Mutating a nanobody against a helix-hairpin-helix protein

The target was a helix-hairpin-helix DNA-binding motif class 1 domain-containing protein from Myxococcia.

Target sequence, possibly a single domain: MKRLFVHLLLAMSALQALPAGAVDGRVGLLDQGPPSVTQDPRININQAPPEELVKLPGIGPSRAEAIVAEREKRRFRRIEDIIRVPGIGRKTFGRIRHSIRVR

Starting nanobody, numbered sequentially along the chain: QVQLAESGGGLVQAGGSLRLSCAASGRSIDNYAMGWFRQAPGKERDFVAGIIMSSGSTYYADSVKGRFTITRDNYKNTLYLQMDSLKPEDTAVYYCKGSDILLSISESIPVWGQGTLVTVSS

Predicted structure:
Amino acid sequence: MKRLFVHLLLAMSALQALPAGAVDGRVGLLDQGPPSVTQDPRININQAPPEELVKLPGIGPSRAEAIVAEREKRRFRRIEDIIRVPGIGRKTFGRIRHSIRVR
Amino acid sequence: QVQLAESGGGLVQAGGSLRLSCAASGRSIDNYAMGWFRQAPGKERDFVAGIIMSSGSTYYADSVKGRFTITRDNYKNTLYLQMDSLKPEDTAVYYCKGSDILLSISESIPVWGQGTLVTVSS
């Protein structure tokens, strides 16, 4: 599994040459970001596994499970919706808001 | 690929009970978040109950707490919903849903069963 994952990453590296079609977005790309191959470092709270969720400040295993439970009930539409998760309030949201995304 | 098949629906009088089953095939659901949803005619699909298969942690919609119980059988790769004290407003098609929550690979499109009809008559 891990070896297969590494080989997939190498294949993606070769595909990065294709987004050189980003010739289109020279100066504008700096403001709007590079082609679609740019990885987003934020954690997707609708999809991330518990092992990724626990990397967030103030999110232990119990809160990570609660996040999963809440998104299975109803997906988060905005990052602020994470406050509905039991044990996650405005203080924890303030610590994580720049590290999470919903899509 | 996981495939889900619901069973156990039917007609029951108010105050009665039913047990729904959701049999999973293809691969183990041990690392899934599993759940039941329902859709009444003309309404949106609503959450009913869920379980994290690995830990056994359960959670319920307020409208069913104390009446419905979700359980698992990891050996049979199966999810159950025991529905007690049924009311006419529980009439709906009930769907089983599964999501792989352990892998970081984003091929995890939720899997849905075909649904099973529960009719509660007064």
């Amino acid at each position: 599994m891990k070896r297969l994952f590494v080989h997939l990453l190498l294949a993606m590296s070769a595909l990065q040459a294709l987004p050189a079609g980003a010739v289109d977005g020279r100066v504008g790309l700096l403001d709007q970001g590079p082609p679609s191959v740019t990885q987003d470092p934020r954690i997707n709270i609708n999809q991330a596994p518990p092992e990724e969720l626990v990397k967030l400040p103030g999110i232990g295993p119990s809160r990570a499970e609660a996040i999963v439970a809440e998104r299975e009930k109803r997906r988060f539409r905005r990052i602020e919706d994470i406050i509905r998760v039991p044990g996650i309030g405005r203080k924890t949201f303030g610590r994580i808001r720049h590290s999470i995304r919903v899509r | 690929q996981v495939q889900l098949a619901e069973s156990g629906g039917g007609l029951v009088q108010a105050g009665g009970s039913l047990r729904l089953s959701c049999a999973a095939s293809g691969r183990s659901i041990d690392n899934y978040a599993m759940g039941w949803f329902r859709q009444a005619p003309g309404k949106e699909r609503d959450f009913v109950a869920g379980i994290i298969m690995s830990s056994g942690s359960t959670y319920y919609a307020d409208s069913v707490k104390g009446r419905f119980t979700i359980t698992r059988d990891n050996y049979k790769n199966t999810l159950y919903l025991q529905m007690d004290s049924l009311k006419p407003e529980d009439t709906a098609v009930y769907y089983c849903k599964g999501s792989d929550i352990l892998l970081s690979i984003s091929e995890s499109i939720p899997v849905w069963g075909q649904g099973t009809l529960v009719t509660v008559s007064s």

Every structure and effect reported here was computed by prediction rather than measured.

The first mutant combined I52P, S57F and S99R. In the binder's CDR2, I52 had packed against target E65 and V68, and S57 had hydrogen-bonded to E65. In CDR3, S99 had hydrogen-bonded to target E72. The mutant's predicted grip was far looser than before, and it could not be placed reliably on the target. Phenylalanine lacks serine's hydroxyl and proline constrains the backbone, so either might have disturbed CDR2, but the three effects could not be separated.

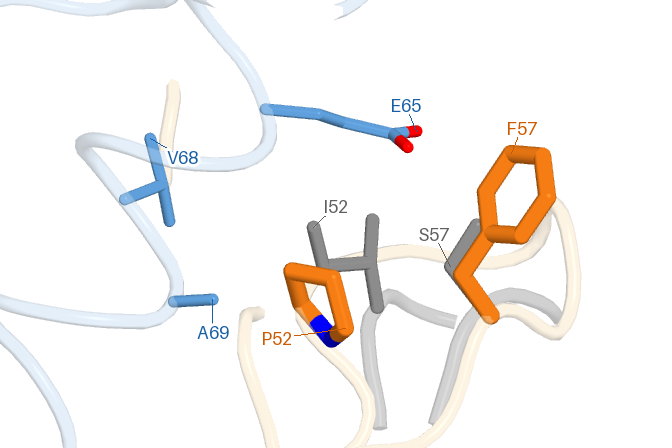
I52P and S57F laid onto the earlier pose near target E65, V68 and A69, with old side chains gray, new ones orange and target residues blue. Only one of the repeated predictions is pictured each time, with dashes for its possible hydrogen bonds; the text counts only contacts that most of the models share.

L102S changed a CDR3 leucine that only grazed target P49. This mutant was expected to bind more tightly than the starting design, and it became the parent sequence, the basis for further mutations. The pose shifted, yet serine also only grazed P49. A small polar residue may have suited a position with so little to pack against, though the contacts did not explain the gain.

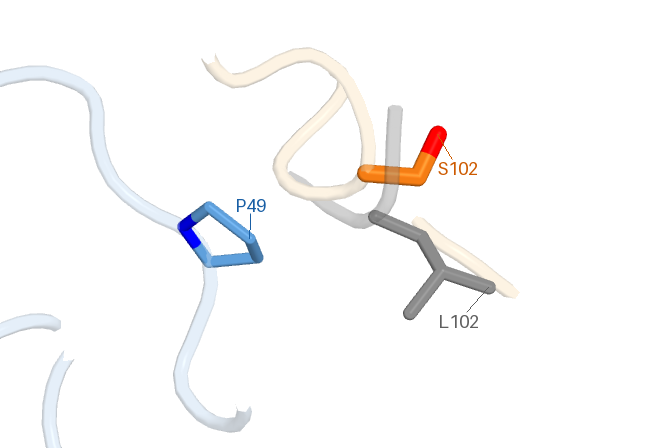
L102S near target P49, with the old binder laid onto the new pose.

S57D replaced a binder serine that hydrogen-bonded to target E65. With S57D, predicted binding weakened sharply, and no dependable pose emerged. Aspartate would put a negative charge beside a glutamate while removing a hydrogen-bond donor, a likely double penalty.

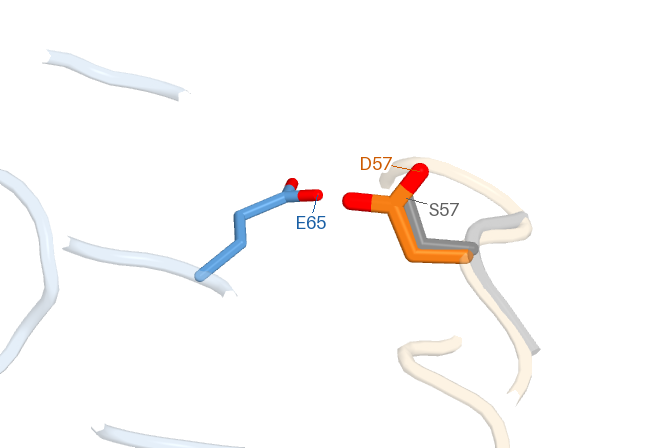
S57D laid onto the earlier pose beside target E65.

I52L and S57T altered the binder's packing contact and one of its hydrogen bonds with target E65. The computed result was a loss relative to the parent sequence. Leucine still packed on E65 and threonine still hydrogen-bonded to it, so the contacts offered no explanation. Each mutation changed side-chain branching, which may have mattered in a close fit.

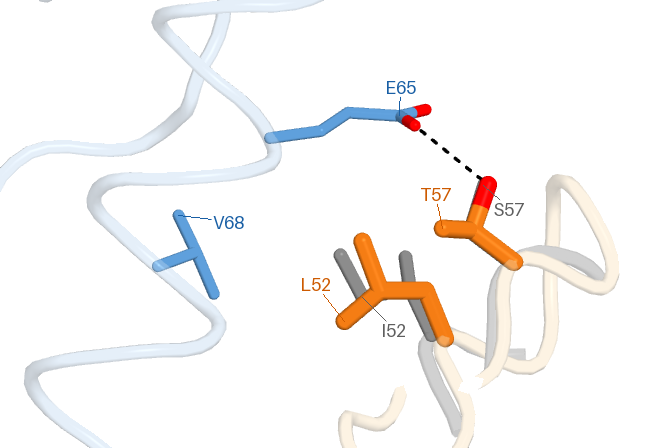
I52L and S57T with target E65 and V68.

S99R was then tested alone, replacing the serine that hydrogen-bonded to target E72. With it in place, the binder was predicted to roughly match the parent sequence, which was retained. Arginine packed on E72 and formed a salt bridge with it, and in the shifted pose binder K97 gained a hydrogen bond to the E72 backbone. However, R99 sat near the like charge of target R75, and binder A33, I52 and Y59 lost their packing on target E72, E65 and K73, respectively. The gains and losses probably cancelled.

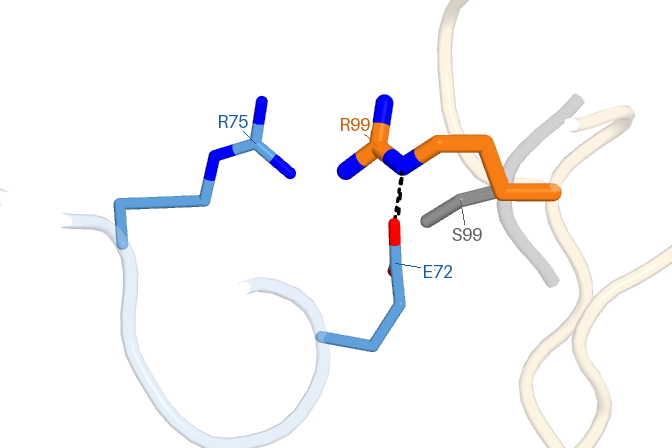
S99R with target E72 and R75.

S104P and I109F both lay in CDR3, where S104 had packed on target P49 and I109 had no persistent contact. The modelled grip was much looser than before. Neither new residue held a contact, and as the pose moved, binder I105 packed on target Q47 while S99 lost its hydrogen bond to target E72. A stiffer backbone or a bulkier side chain may have reshaped the loop.

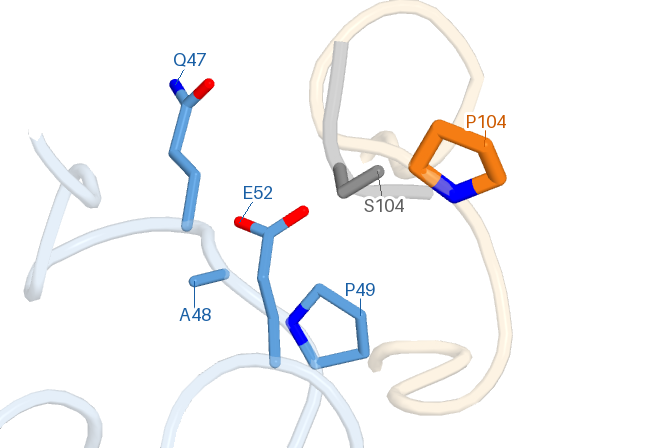
S104P near target Q47, A48, P49 and E52.

A33I enlarged a CDR1 alanine that packed on target E72. This mutant was expected to bind less tightly than the parent sequence. Isoleucine still packed on E72, but the pose shifted, costing binder Y59 its packing on target K73 and binder S99 its hydrogen bond to E72. In this setting, the extra bulk seemed to displace existing contacts without finding new partners.

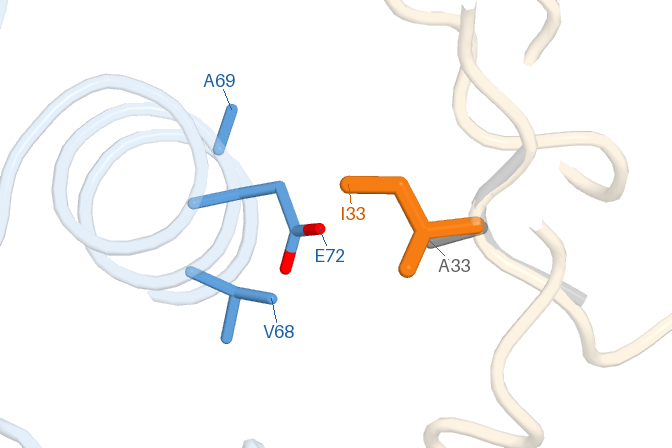
A33I near target V68, A69 and E72, with the old binder laid onto the new pose.

The next mutant paired S99R, at the serine bonded to target E72, with I109P, at a residue with no lasting contact. With the pair, predicted binding fell steeply. R99 formed a salt bridge with E72 but lay close to the positive target R71, and P109 made no stable contact. In the altered pose, binder Y59 gained a hydrogen bond to target E65, while binder I101 came away from target P50. Because S99R alone had been neutral, the comparison implicated I109P, perhaps through its effect on CDR3 shape.

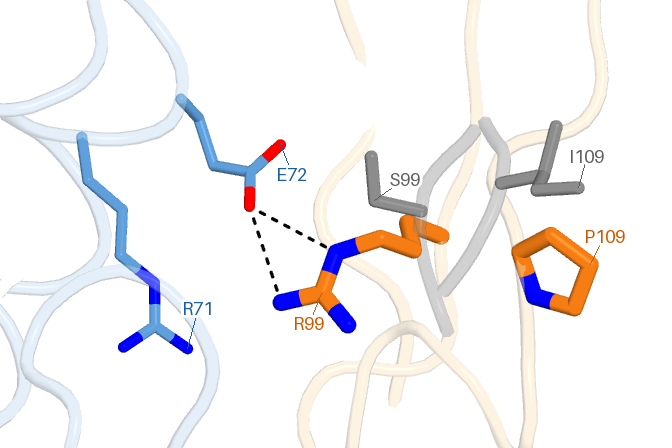
S99R and I109P, with target R71 and E72.

S55N, I101V and S108T came together. Binder S55 had hydrogen-bonded to target E65, I101 had packed on target P50 and V68, and S108 had brushed target Q47. The computed result was a large loss relative to the parent sequence, with no reliable pose. Shortening I101 could have weakened hydrophobic packing, and asparagine could have misplaced the bond to E65, but neither was tested alone.

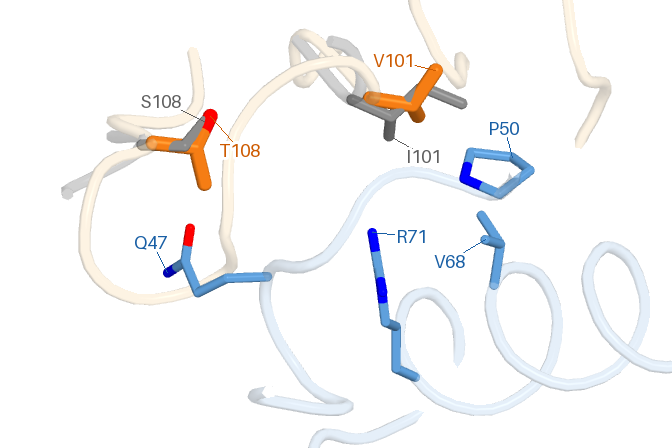
I101V and S108T laid onto the earlier pose near target Q47, P50, V68 and R71.

D100N removed a negative charge from a CDR3 residue that had no persistent target contact. With it in place, the binder appeared about equal to the parent sequence in the prediction, and the mutation was set aside. Asparagine likewise stayed clear of the target, which probably explained why the charge mattered little.

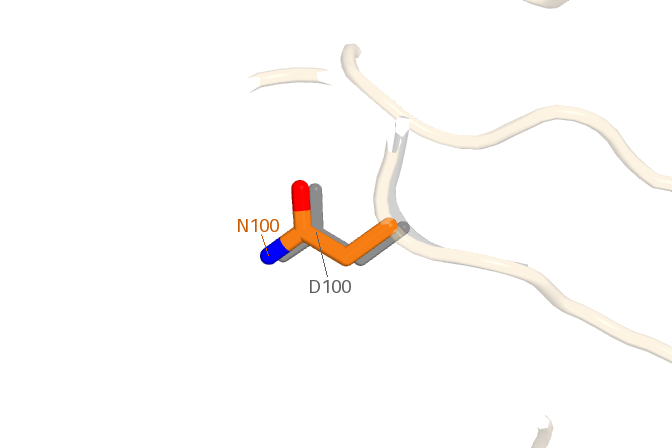
D100N, with no target residue close enough to be drawn.

I52R put a long, positive side chain where the binder's isoleucine had packed on target E65. The predicted grip was far looser than before, and the mutant found no convincing pose. Arginine might have paired with the glutamate, but the position apparently needed a compact nonpolar shape more than an opposite charge.

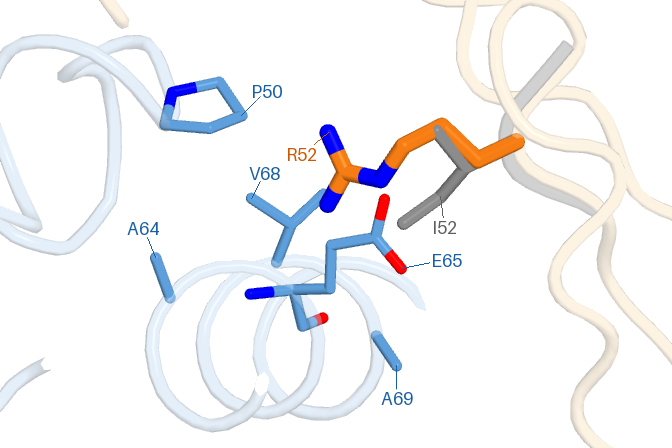
I52R laid onto the earlier pose near target P50, A64, E65, V68 and A69.

S99R and D100N were next combined with I105A. Of the three original CDR3 residues, only S99 had a steady contact, its hydrogen bond to target E72. This mutant was expected to bind more tightly than the parent sequence, and all three mutations were carried forward. The pose shifted, with R99 packing on E72 and forming a salt bridge, N100 remaining out of contact, and A105 packing on target Q47. The smaller alanine may have let the loop approach Q47. Although the other two mutations had each been neutral, I105A was never tested alone, so the gain belonged to the combination.

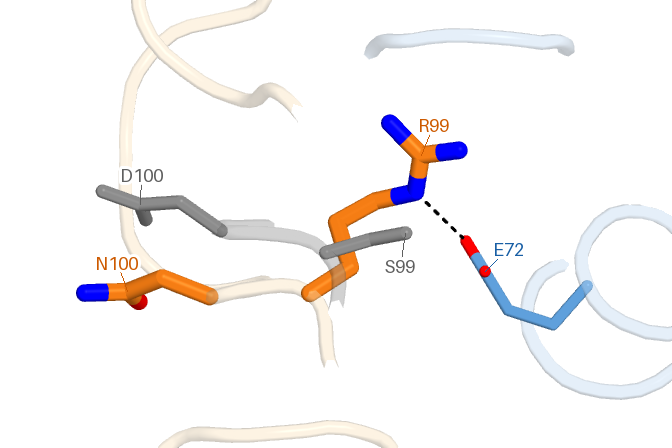
S99R and D100N, with target E72.

L103V and I109D followed in CDR3, where L103 had only skimmed target P49 and I109 had no lasting contact. With these mutations, predicted binding improved, giving a new parent sequence. V103 lightly touched target Q47 and P49, and D109 remained out of contact. Binder A105 gained a backbone-to-backbone hydrogen bond with Q47, although binder I101 lost its packing on target P50. The pair may have helped the loop settle against Q47.

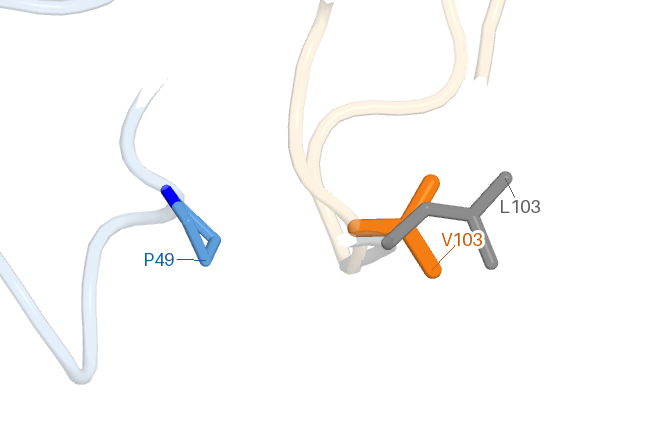
L103V beside target P49.

I52Y introduced an aromatic ring at the binder isoleucine that packed on target E65. The computed result was a large loss relative to the parent sequence, and no trustworthy pose was found. As with arginine, the side chain was probably too large for the space against the target helix.

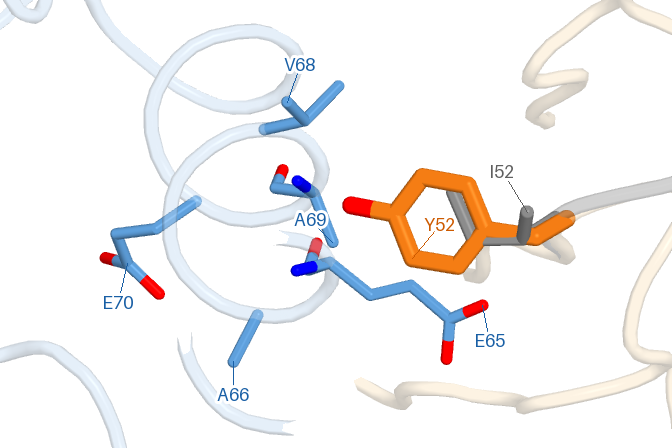
I52Y laid onto the earlier pose near target E65, A66, V68, A69 and E70.

I52Y was then paired with Y59G. In CDR2, I52 had packed on target E65, and Y59 on target A66 and A69. With both mutations in place, the binder was predicted to fall far short of the parent sequence, again without a reliable pose. Removing one tyrosine evidently did not compensate for adding another. Since I52Y alone was already so damaging, the cost of Y59G could not be judged.

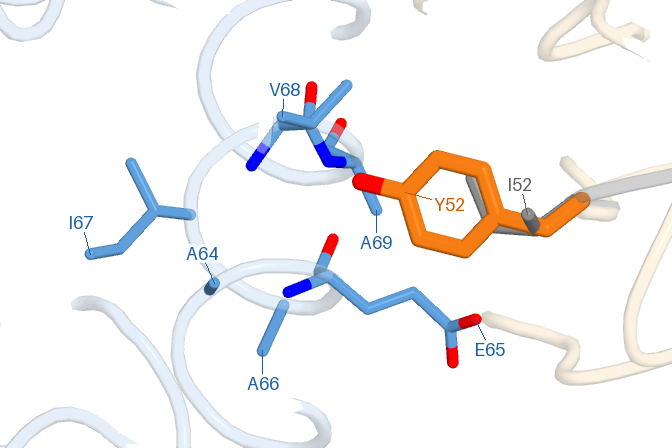
I52Y laid onto the earlier pose near target A64, E65, A66, I67, V68 and A69.

A33I was tried on the current parent sequence, in which the CDR1 alanine made only glancing contact with target E72. The modelled grip was tighter than before, and the mutation was kept. The pose shifted, isoleucine packed on target V68, A69 and E72, and binder I101 regained target P50. The same mutation had been unfavorable earlier, so the intervening CDR3 changes had probably opened a space that isoleucine could fill.

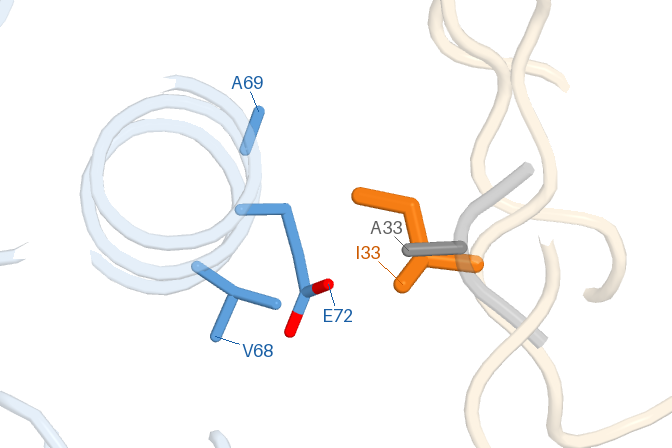
A33I with target V68, A69 and E72.

Another mutant combined K97Y, I101M and E107Y in CDR3. K97 had formed a salt bridge with target E72 and a hydrogen bond to its backbone, I101 had packed on target P50 and V68, and E107 had no steady contact. This mutant was expected to bind far less tightly than the parent sequence, and its pose was uncertain. Tyrosine could not supply lysine's salt bridge, and flexible methionine may have packed poorly, but no single mutation could be blamed.

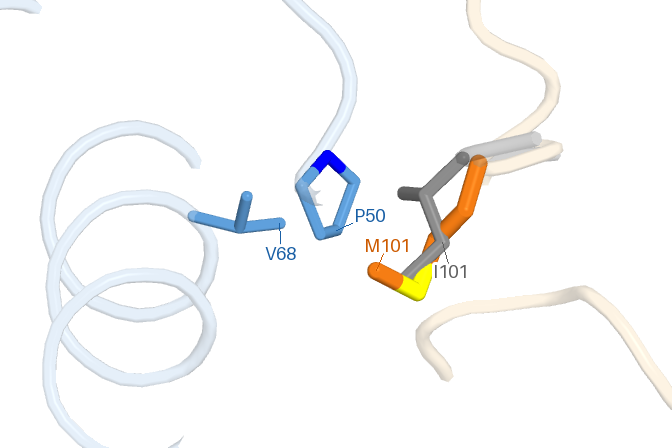
I101M laid onto the earlier pose near target P50 and V68.

The best design carried A33I, S99R, D100N, L102S, L103V, I105A and I109D. It had a confidently modelled interface and was predicted to bind far better than the starting nanobody.

Final sequence: QVQLAESGGGLVQAGGSLRLSCAASGRSIDNYIMGWFRQAPGKERDFVAGIIMSSGSTYYADSVKGRFTITRDNYKNTLYLQMDSLKPEDTAVYYCKGRNISVSASESDPVWGQGTLVTVSS

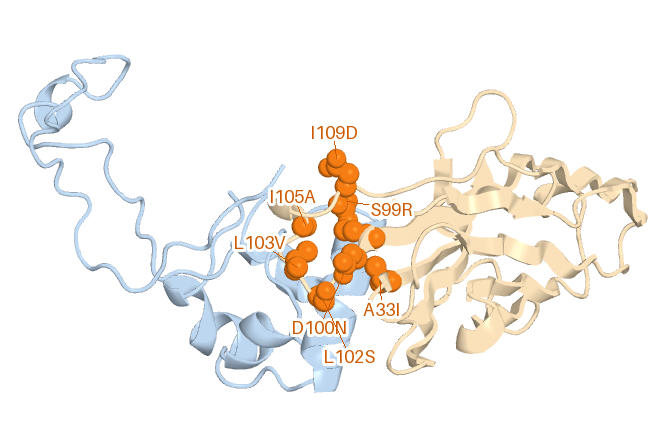
The final complex, with the target pale blue, the binder pale orange and side chains that differ from the start as orange spheres.

Taken together, the predictions favored a binder that met both acidic residues on the target helix. Target E65 took small hydroxyl donors at binder S55 and S57, with I52 packed alongside, while target E72 took the positive side chains of K97 and R99. Nonpolar packing came from binder I101 on target P50 and V68, Y59 on target A66 and A69, and framework F47 on target K73. Binder I33 added packing on V68, A69 and E72, but helped only after CDR3 had changed. At the target's Q47 loop, the favored design used small residues, S104 and A105, to hydrogen-bond with the backbone.

The predictions argued against a negative charge at binder position 57 and against large residues at 52. They also suggested caution with proline in the binding loops, with replacing K97 or I101, and with placing arginine near target R71 or R75, although that evidence came from combined mutations or mixed effects.